# Exploring a minibinder for an HxlR family transcriptional regulator

The target is an HxlR family transcriptional regulator from Actinomycetes.

Target sequence: MTNDRVGPEPGPSQALVSDVFARDCTSRGAFEGVTSKWASLALLALAEGGYRFNALRRRVEGVSEKMLSQTLQHLERDGMVSRRVLTAIPPRVEYSLTPLGARVAEHLRGLADLLQASTREVERARDAYRRDEG

Starting minibinder sequence: GDDDVEEIFELVDEYYEDDDYDNVNISDADWSKIVDALRNGDVEEAAELLENLMDPKTALKVLEDQYYYYRDSDDEIAAATILKLLALFLERL

Here is the predicted structure of the unmutated complex.
Amino acid sequence: MTNDRVGPEPGPSQALVSDVFARDCTSRGAFEGVTSKWASLALLALAEGGYRFNALRRRVEGVSEKMLSQTLQHLERDGMVSRRVLTAIPPRVEYSLTPLGARVAEHLRGLADLLQASTREVERARDAYRRDEG
Amino acid sequence: GDDDVEEIFELVDEYYEDDDYDNVNISDADWSKIVDALRNGDVEEAAELLENLMDPKTALKVLEDQYYYYRDSDDEIAAATILKLLALFLERL
């Protein structure tokens, strides 16, 4: 729970207070990392199982090779995704969720399910905003 | 450049059929020869070795996975050789 404004002498416990609205907080960085356009979709896809890179790229429609590569590197850095080389000939590289990544993906699935069930409401709002037919 | 990589894999996607290539049966000795050719930048030798072992569509599937294996290992010569091989096999389809 974030308390009042951080004082001039934050201790370890104060520095660990999570506040997604604070730009310098670790939880803000992780939140931005998992809610970015390609990261959230990649995490949702990886919840289905491990993926080779190009299989994941095909699953996340529209992502470029460069953007997916950067996204996976960030997710690995933050402990959400694990990269593994399987012992086979030819060798195969597989990406999968860590335990933390799996818990994040569960919350993202809840959001995705809500939005999928709300399609009519979203379309009505978009139609009203467009005003139609100028 | 990055645009070249993207263009190659968009073309590979046109030939992708969900086929699993886990049944590709390559001996350790044959694979070692292919790896040596890749690391030496020898596109012609690698193509010949692959053509003797599998059809071009199977080669595309194997090569696309191997591109990321060598790129992530910072083996720039092998990764670049694989891109040239992908282009070569696409021309043969």

All structures and effects on binding described here are computed predictions rather than measurements.

## The aromatic pair on helix 4

What happens when Y69P is made in the binder's fourth helix? The design ranks worse, so the starting sequence remains the working design. Tyr69 lies against the target's Pro91 and Val93, whereas proline only grazes Val93. Proline also lacks the backbone NH that a helix uses for hydrogen bonding, so local distortion may add to the cost of losing the ring.

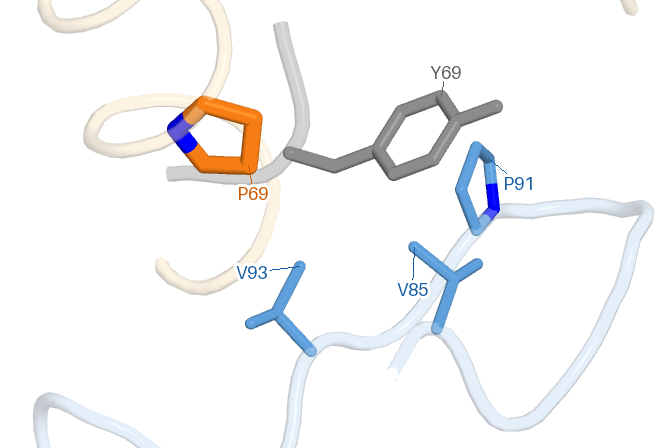
Y69P is shown near the target's Val85, Pro91 and Val93, with the old side chain in gray, the new one in orange and target residues in blue. The close-ups each come from a single predicted structure, whose polar contacts are dashed; a bond that most other predictions lack is treated as absent in the text.

How does Y68E fare, one position earlier? It is predicted to be severely damaging and is dropped. Tyr68 rests against the target's Phe53, Asn54 and Glu65 and hydrogen bonds to Asn54. With glutamate, the binder cannot be placed reliably, so its new contacts are unknown. Losing a broad ring while bringing negative charge near the target's Glu65 is a plausible cause.

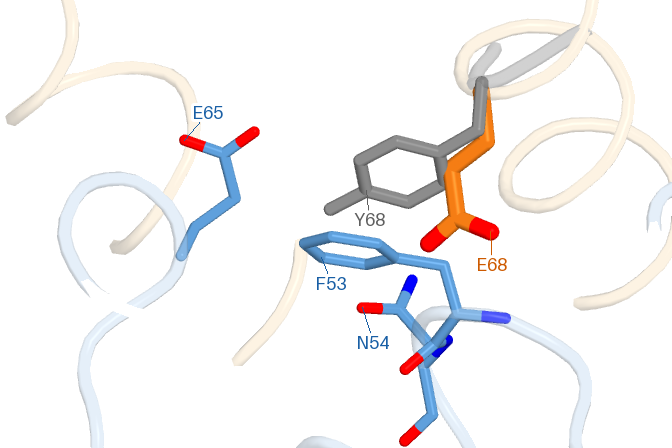
Y68E is laid onto the earlier design's pose, beside the target's Phe53, Asn54 and Glu65.

## The start of helix 1

What does D2A do at the binder's N-terminus? The ranking hardly moves, and the working design keeps Asp2. That aspartate forms a salt bridge with the target's Lys66, while alanine makes no lasting contact. A charge pair at a chain end is probably exposed to water and worth little.

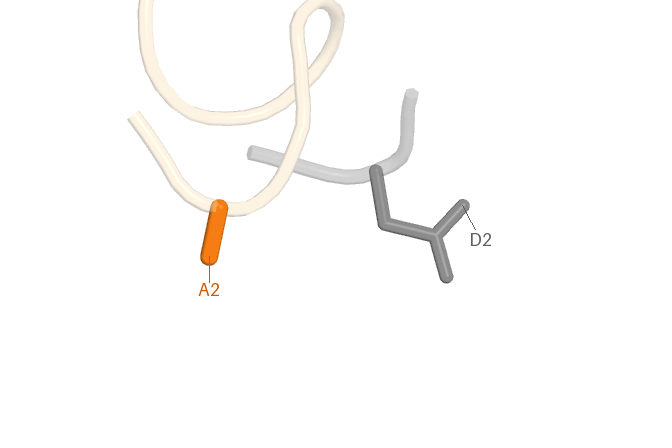
D2A is shown with the old binder laid onto the new pose, and no target residue is close enough to be drawn.

And E6I, about a turn further along? Predicted affinity falls, so Glu6 stays. The glutamate sits against the target's Ser64 and hydrogen bonds to the backbone of its Glu65. Isoleucine holds on to neither, which suggests that this spot needs a polar group able to reach the target's main chain.

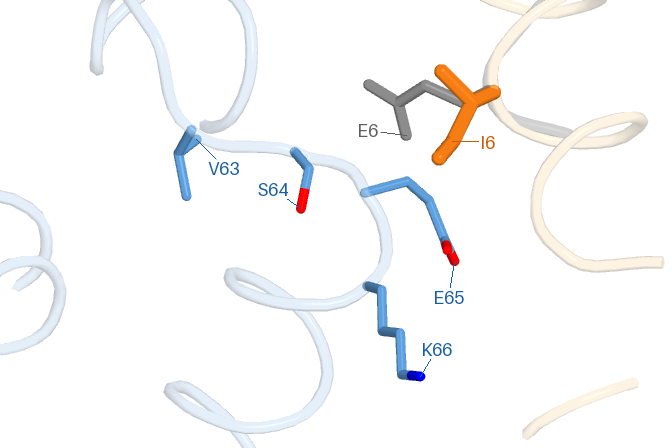
E6I is shown near the target's Val63, Ser64, Glu65 and Lys66.

## Around the target's Pro90 and Pro91

What follows from W31I in the binder's second helix? The design ranks far worse and is set aside. Tryptophan spreads across Ile89, Pro90 and Pro91 in a target loop, and with isoleucine no dependable binding arrangement emerges. Both residues are hydrophobic, so the broad, flat ring probably matters, as aromatic faces stack well against prolines.

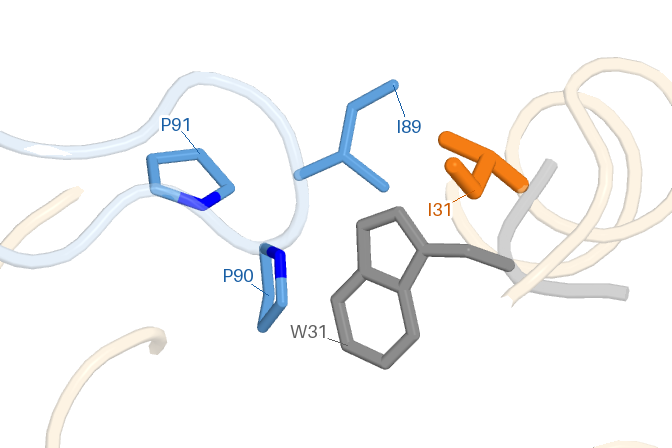
W31I is shown with the target's Ile89, Pro90 and Pro91.

How is Q66D received in helix 4 of the binder? It is expected to hurt badly and is not kept. Gln66 leans on the target's Pro91 and hydrogen bonds to its backbone, while aspartate only brushes Pro90 and Pro91. A likely problem is a negative charge beside nonpolar rings, with no partner to compensate for displaced water.

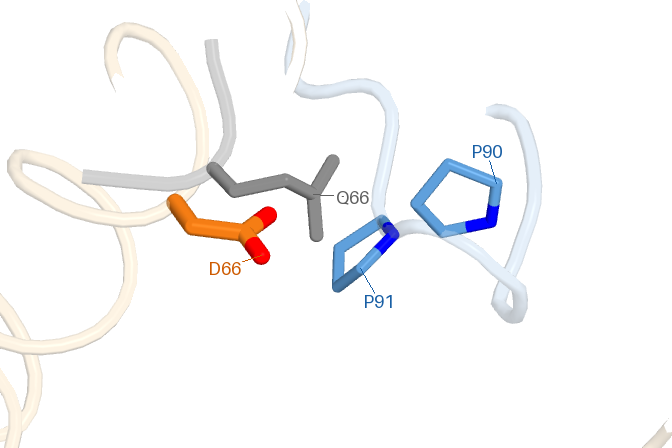
Q66D is shown beside the target's Pro90 and Pro91.

What about Q66A at the same position? It is predicted to bind better, and Ala66 enters the working design. Alanine gives up the hydrogen bond but still touches the target's Pro91. Meanwhile the binder's Asp65 takes over from its Asp22 in pairing with the target's Arg92. The hydrogen bond thus appears dispensable, and a small, helix-friendly side chain may let the surfaces settle together.

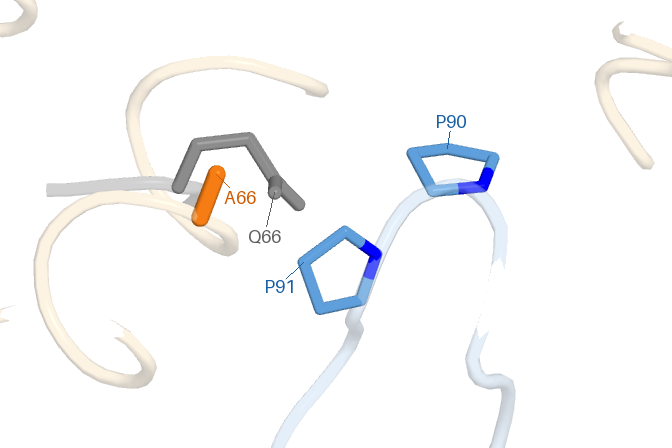
Q66A is shown beside the target's Pro90 and Pro91.

## Along the face of helix 4

Where does D72I take the design, further along this helix? Predicted affinity rises, and Ile72 joins Ala66 in the working design. Asp72 forms a salt bridge with the target's Arg83. Isoleucine loses that bridge but stays against the arginine and also reaches the target's Val93, so nonpolar contact seems to be worth more on these strands.

The surroundings shift too, which may contribute. The binder's Phe9 meets the target's Arg57 and Glu65, and the binder's Glu64 gains a backbone hydrogen bond with the target's Asn54. The binder's Tyr68 moves off Asn54, and its Asp65 loses the salt bridge to the target's Arg92.

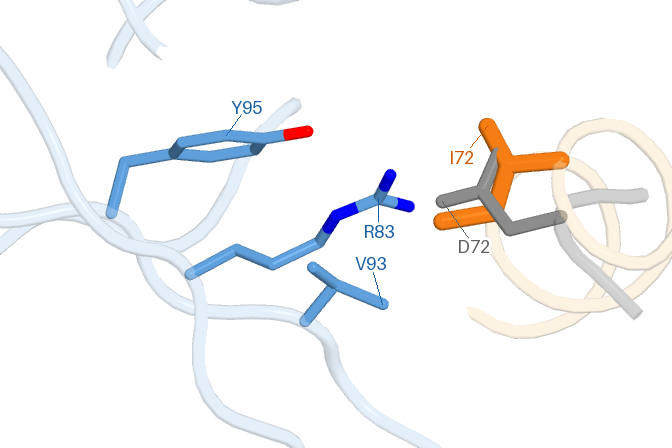
D72I is shown with the target's Arg83, Val93 and Tyr95.

What is the effect of E64Q, earlier in the helix? It is predicted to be tolerated without gain, so Glu64 remains. The glutamate forms salt bridges with the target's Arg57 and Arg58. Glutamine replaces these with a hydrogen bond to Arg58 and preserves the contacts with the target's Asn54. A neutral polar group apparently suffices here.

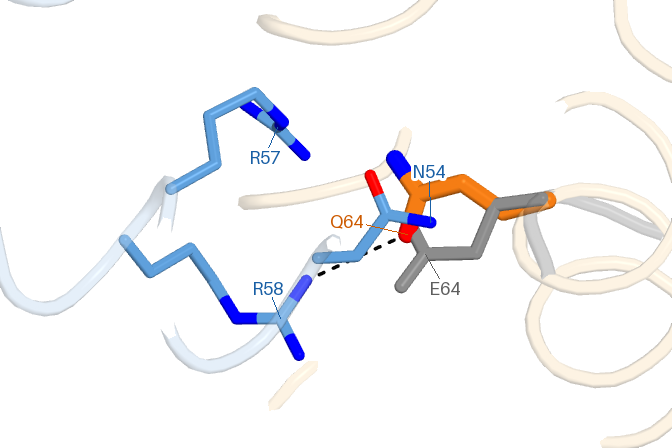
E64Q is shown with the target's Asn54, Arg57 and Arg58.

How does Y69F compare with the working design? It ranks about level and is not adopted. Tyr69 now covers the target's Val85, Pro91 and Val93, and phenylalanine covers the same patch. Together with the proline round, this suggests that the ring does the work and the hydroxyl adds little.

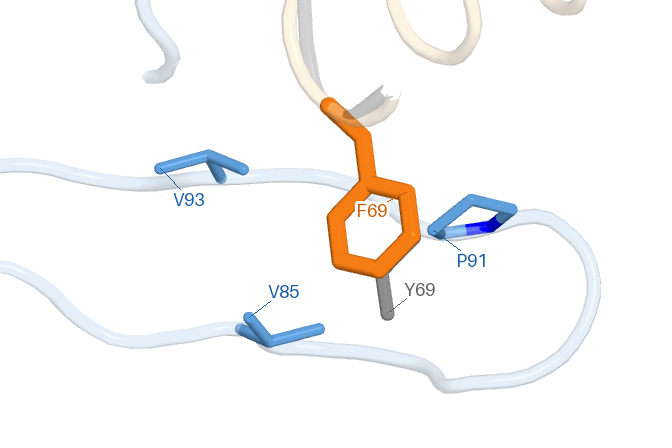
Y69F is shown with the target's Val85, Pro91 and Val93.

What comes of Y68L next door? The design is predicted to bind worse, and Tyr68 is retained. In the working design this tyrosine touches the target's Phe53, Val93 and Tyr95 and hydrogen bonds to Tyr95. Leucine keeps only Phe53, and the binder's Tyr69 also slips off Val93. Leucine costs less than glutamate did in the earlier round, so nonpolar character probably counts, though it cannot replace tyrosine's reach and hydrogen bond.

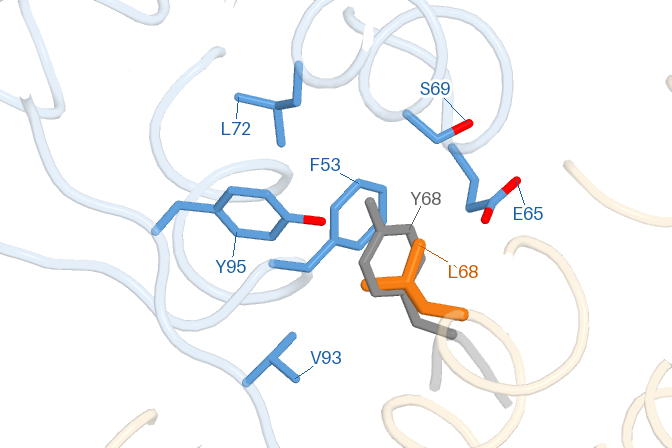
Y68L is shown among the target's Phe53, Glu65, Ser69, Leu72, Val93 and Tyr95.

## Helix 5, helix 1 and the binder's loop

What does the charge reversal E91K do in the binder's fifth helix? Predicted affinity is essentially unchanged, and the working design stays as it is. Neither glutamate nor lysine makes a persistent contact with the target, which probably explains why the charge matters so little.

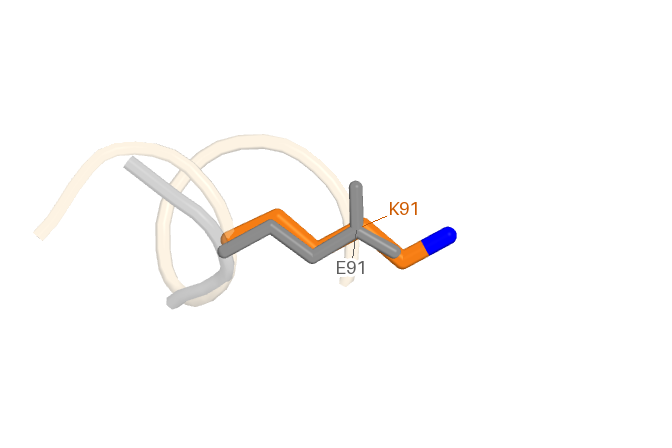
E91K is shown, with no target residue near enough to be drawn.

How does the binder respond to D13W in helix 1? It ranks far worse, so Asp13 stays. The aspartate forms salt bridges with the target's Arg57 and Arg58. Tryptophan still lies against Arg58 but cannot balance either charge, and a new bridge from the binder's Glu6 to Arg57 does not make up the loss. These arginines appear to need an acidic partner here.

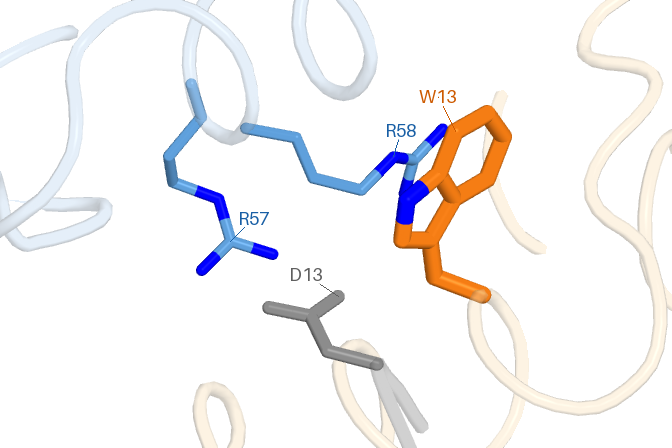
D13W is shown beside the target's Arg57 and Arg58.

What about V24L in the loop after the binder's first helix? It is expected to hurt and is discarded. Neither side chain engages the target steadily, so direct contacts do not explain the result. The loop may rearrange: the binder's Asp19 loses its contacts with the target's Arg52 and Ala55, although the binder's Asp20 gains a salt bridge to Arg52.

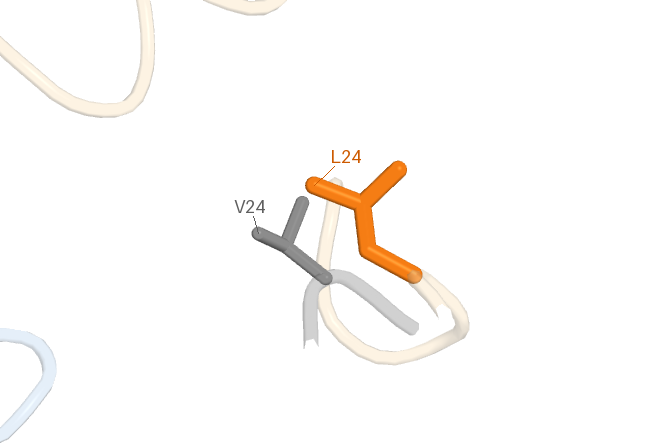
V24L is shown, with no target residue within drawing range.

## Positions facing the target's prolines and arginines

What happens if A66Q restores the binder's original residue, now alongside Ile72? The ranking is much the same, and Ala66 is kept. Glutamine touches the target's Pro91 as alanine does and regains the backbone hydrogen bond, while the binder's Ile26 and Asp65 lose touch with the target's Ile89 and Arg92, respectively. Alanine's earlier advantage is not evident here, so it may depend on the surrounding sequence.

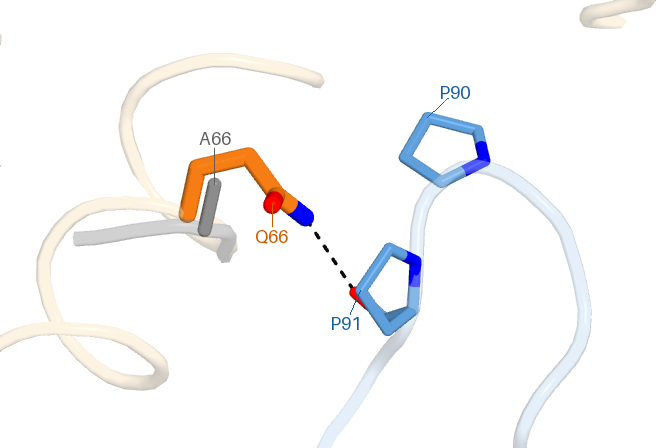
A66Q is shown beside the target's Pro90 and Pro91.

How does D13P turn out in helix 1 of the binder? Predicted affinity falls sharply, and the substitution is rejected. Proline loses all of aspartate's contacts with the target's Arg57 and Arg58, and it may also disturb the helix. Since tryptophan is also very costly here, the missing negative charge is the simplest shared explanation.

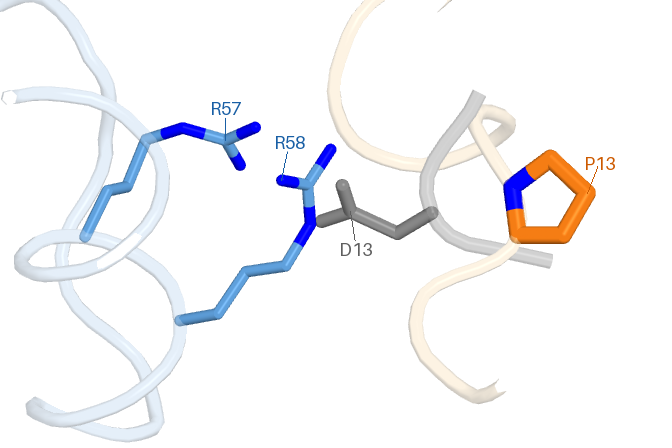
D13P is shown beside the target's Arg57 and Arg58.

What does Y21F do in the binder's loop? It is predicted to be roughly neutral, and Tyr21 stays. Tyrosine rests on the target's Arg92, which phenylalanine only skims, and the binder's Asp19 loses a backbone hydrogen bond with the target's Arg52. Neither interaction seems to contribute much.

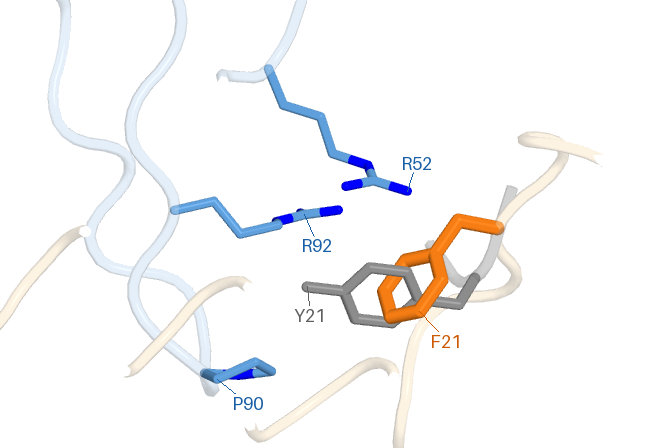
Y21F is shown with the target's Arg52, Pro90 and Arg92.

And A66F, back in helix 4? The design ranks worse, so Ala66 remains. Phenylalanine reaches the target's Pro90 as well as the Pro91 that alanine touches. However, the binder's Trp31 loses Pro91, and its Ile26 and Asp65 lose the target's Ile89 and Arg92. The bulky ring probably crowds a space that its neighbors already use well.

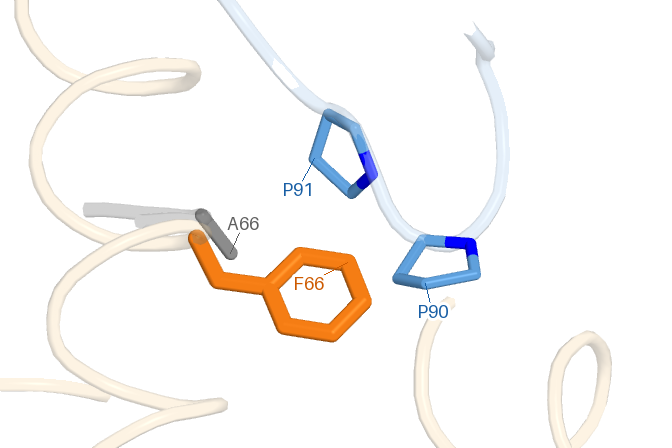
A66F is shown beside the target's Pro90 and Pro91.

## What the target asks of a binder

The best design overall carries Q66A and D72I. It ranks far better than the starting design, and its interface is predicted with confidence.

Final sequence: GDDDVEEIFELVDEYYEDDDYDNVNISDADWSKIVDALRNGDVEEAAELLENLMDPKTALKVLEDAYYYYRISDDEIAAATILKLLALFLERL

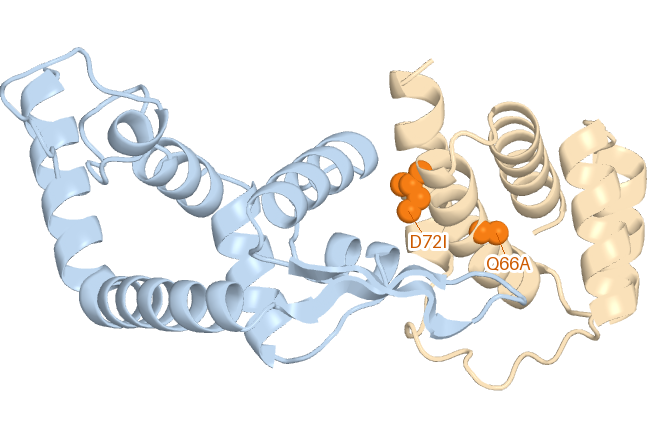
The whole final complex is shown with the target in pale blue, the binder in pale orange and the side chains that differ from the start as orange spheres.

The predictions favor broad aromatic cover of the target's nonpolar surfaces. The binder's Trp31 spans the target's Ile89, Pro90 and Pro91, and its Tyr68 reaches the target's Phe53, Val93 and Tyr95. Tyrosine or phenylalanine suits binder position 69, over the target's Val85, Pro91 and Val93. Beside these rings, isoleucine is preferred to aspartate at binder position 72, while position 66 does best with an uncharged residue of modest size, alanine or glutamine.

On the polar side, the predictions favor the binder's Asp13 facing the target's Arg57 and Arg58, and its Glu6 reaching the target's backbone at Glu65. Charge matters much less at binder positions 2, 64 and 91, so a salt bridge is not automatically valuable.

The changes to avoid in the binder, by these predictions, are smaller nonaromatic replacements for Trp31 or Tyr68, acidic residues at 66 or 68, a bulky ring at 66, proline at 69 and loss of the acid at 13. Its loop also deserves care, since even leucine in place of Val24 is predicted to weaken binding without steadily touching the target.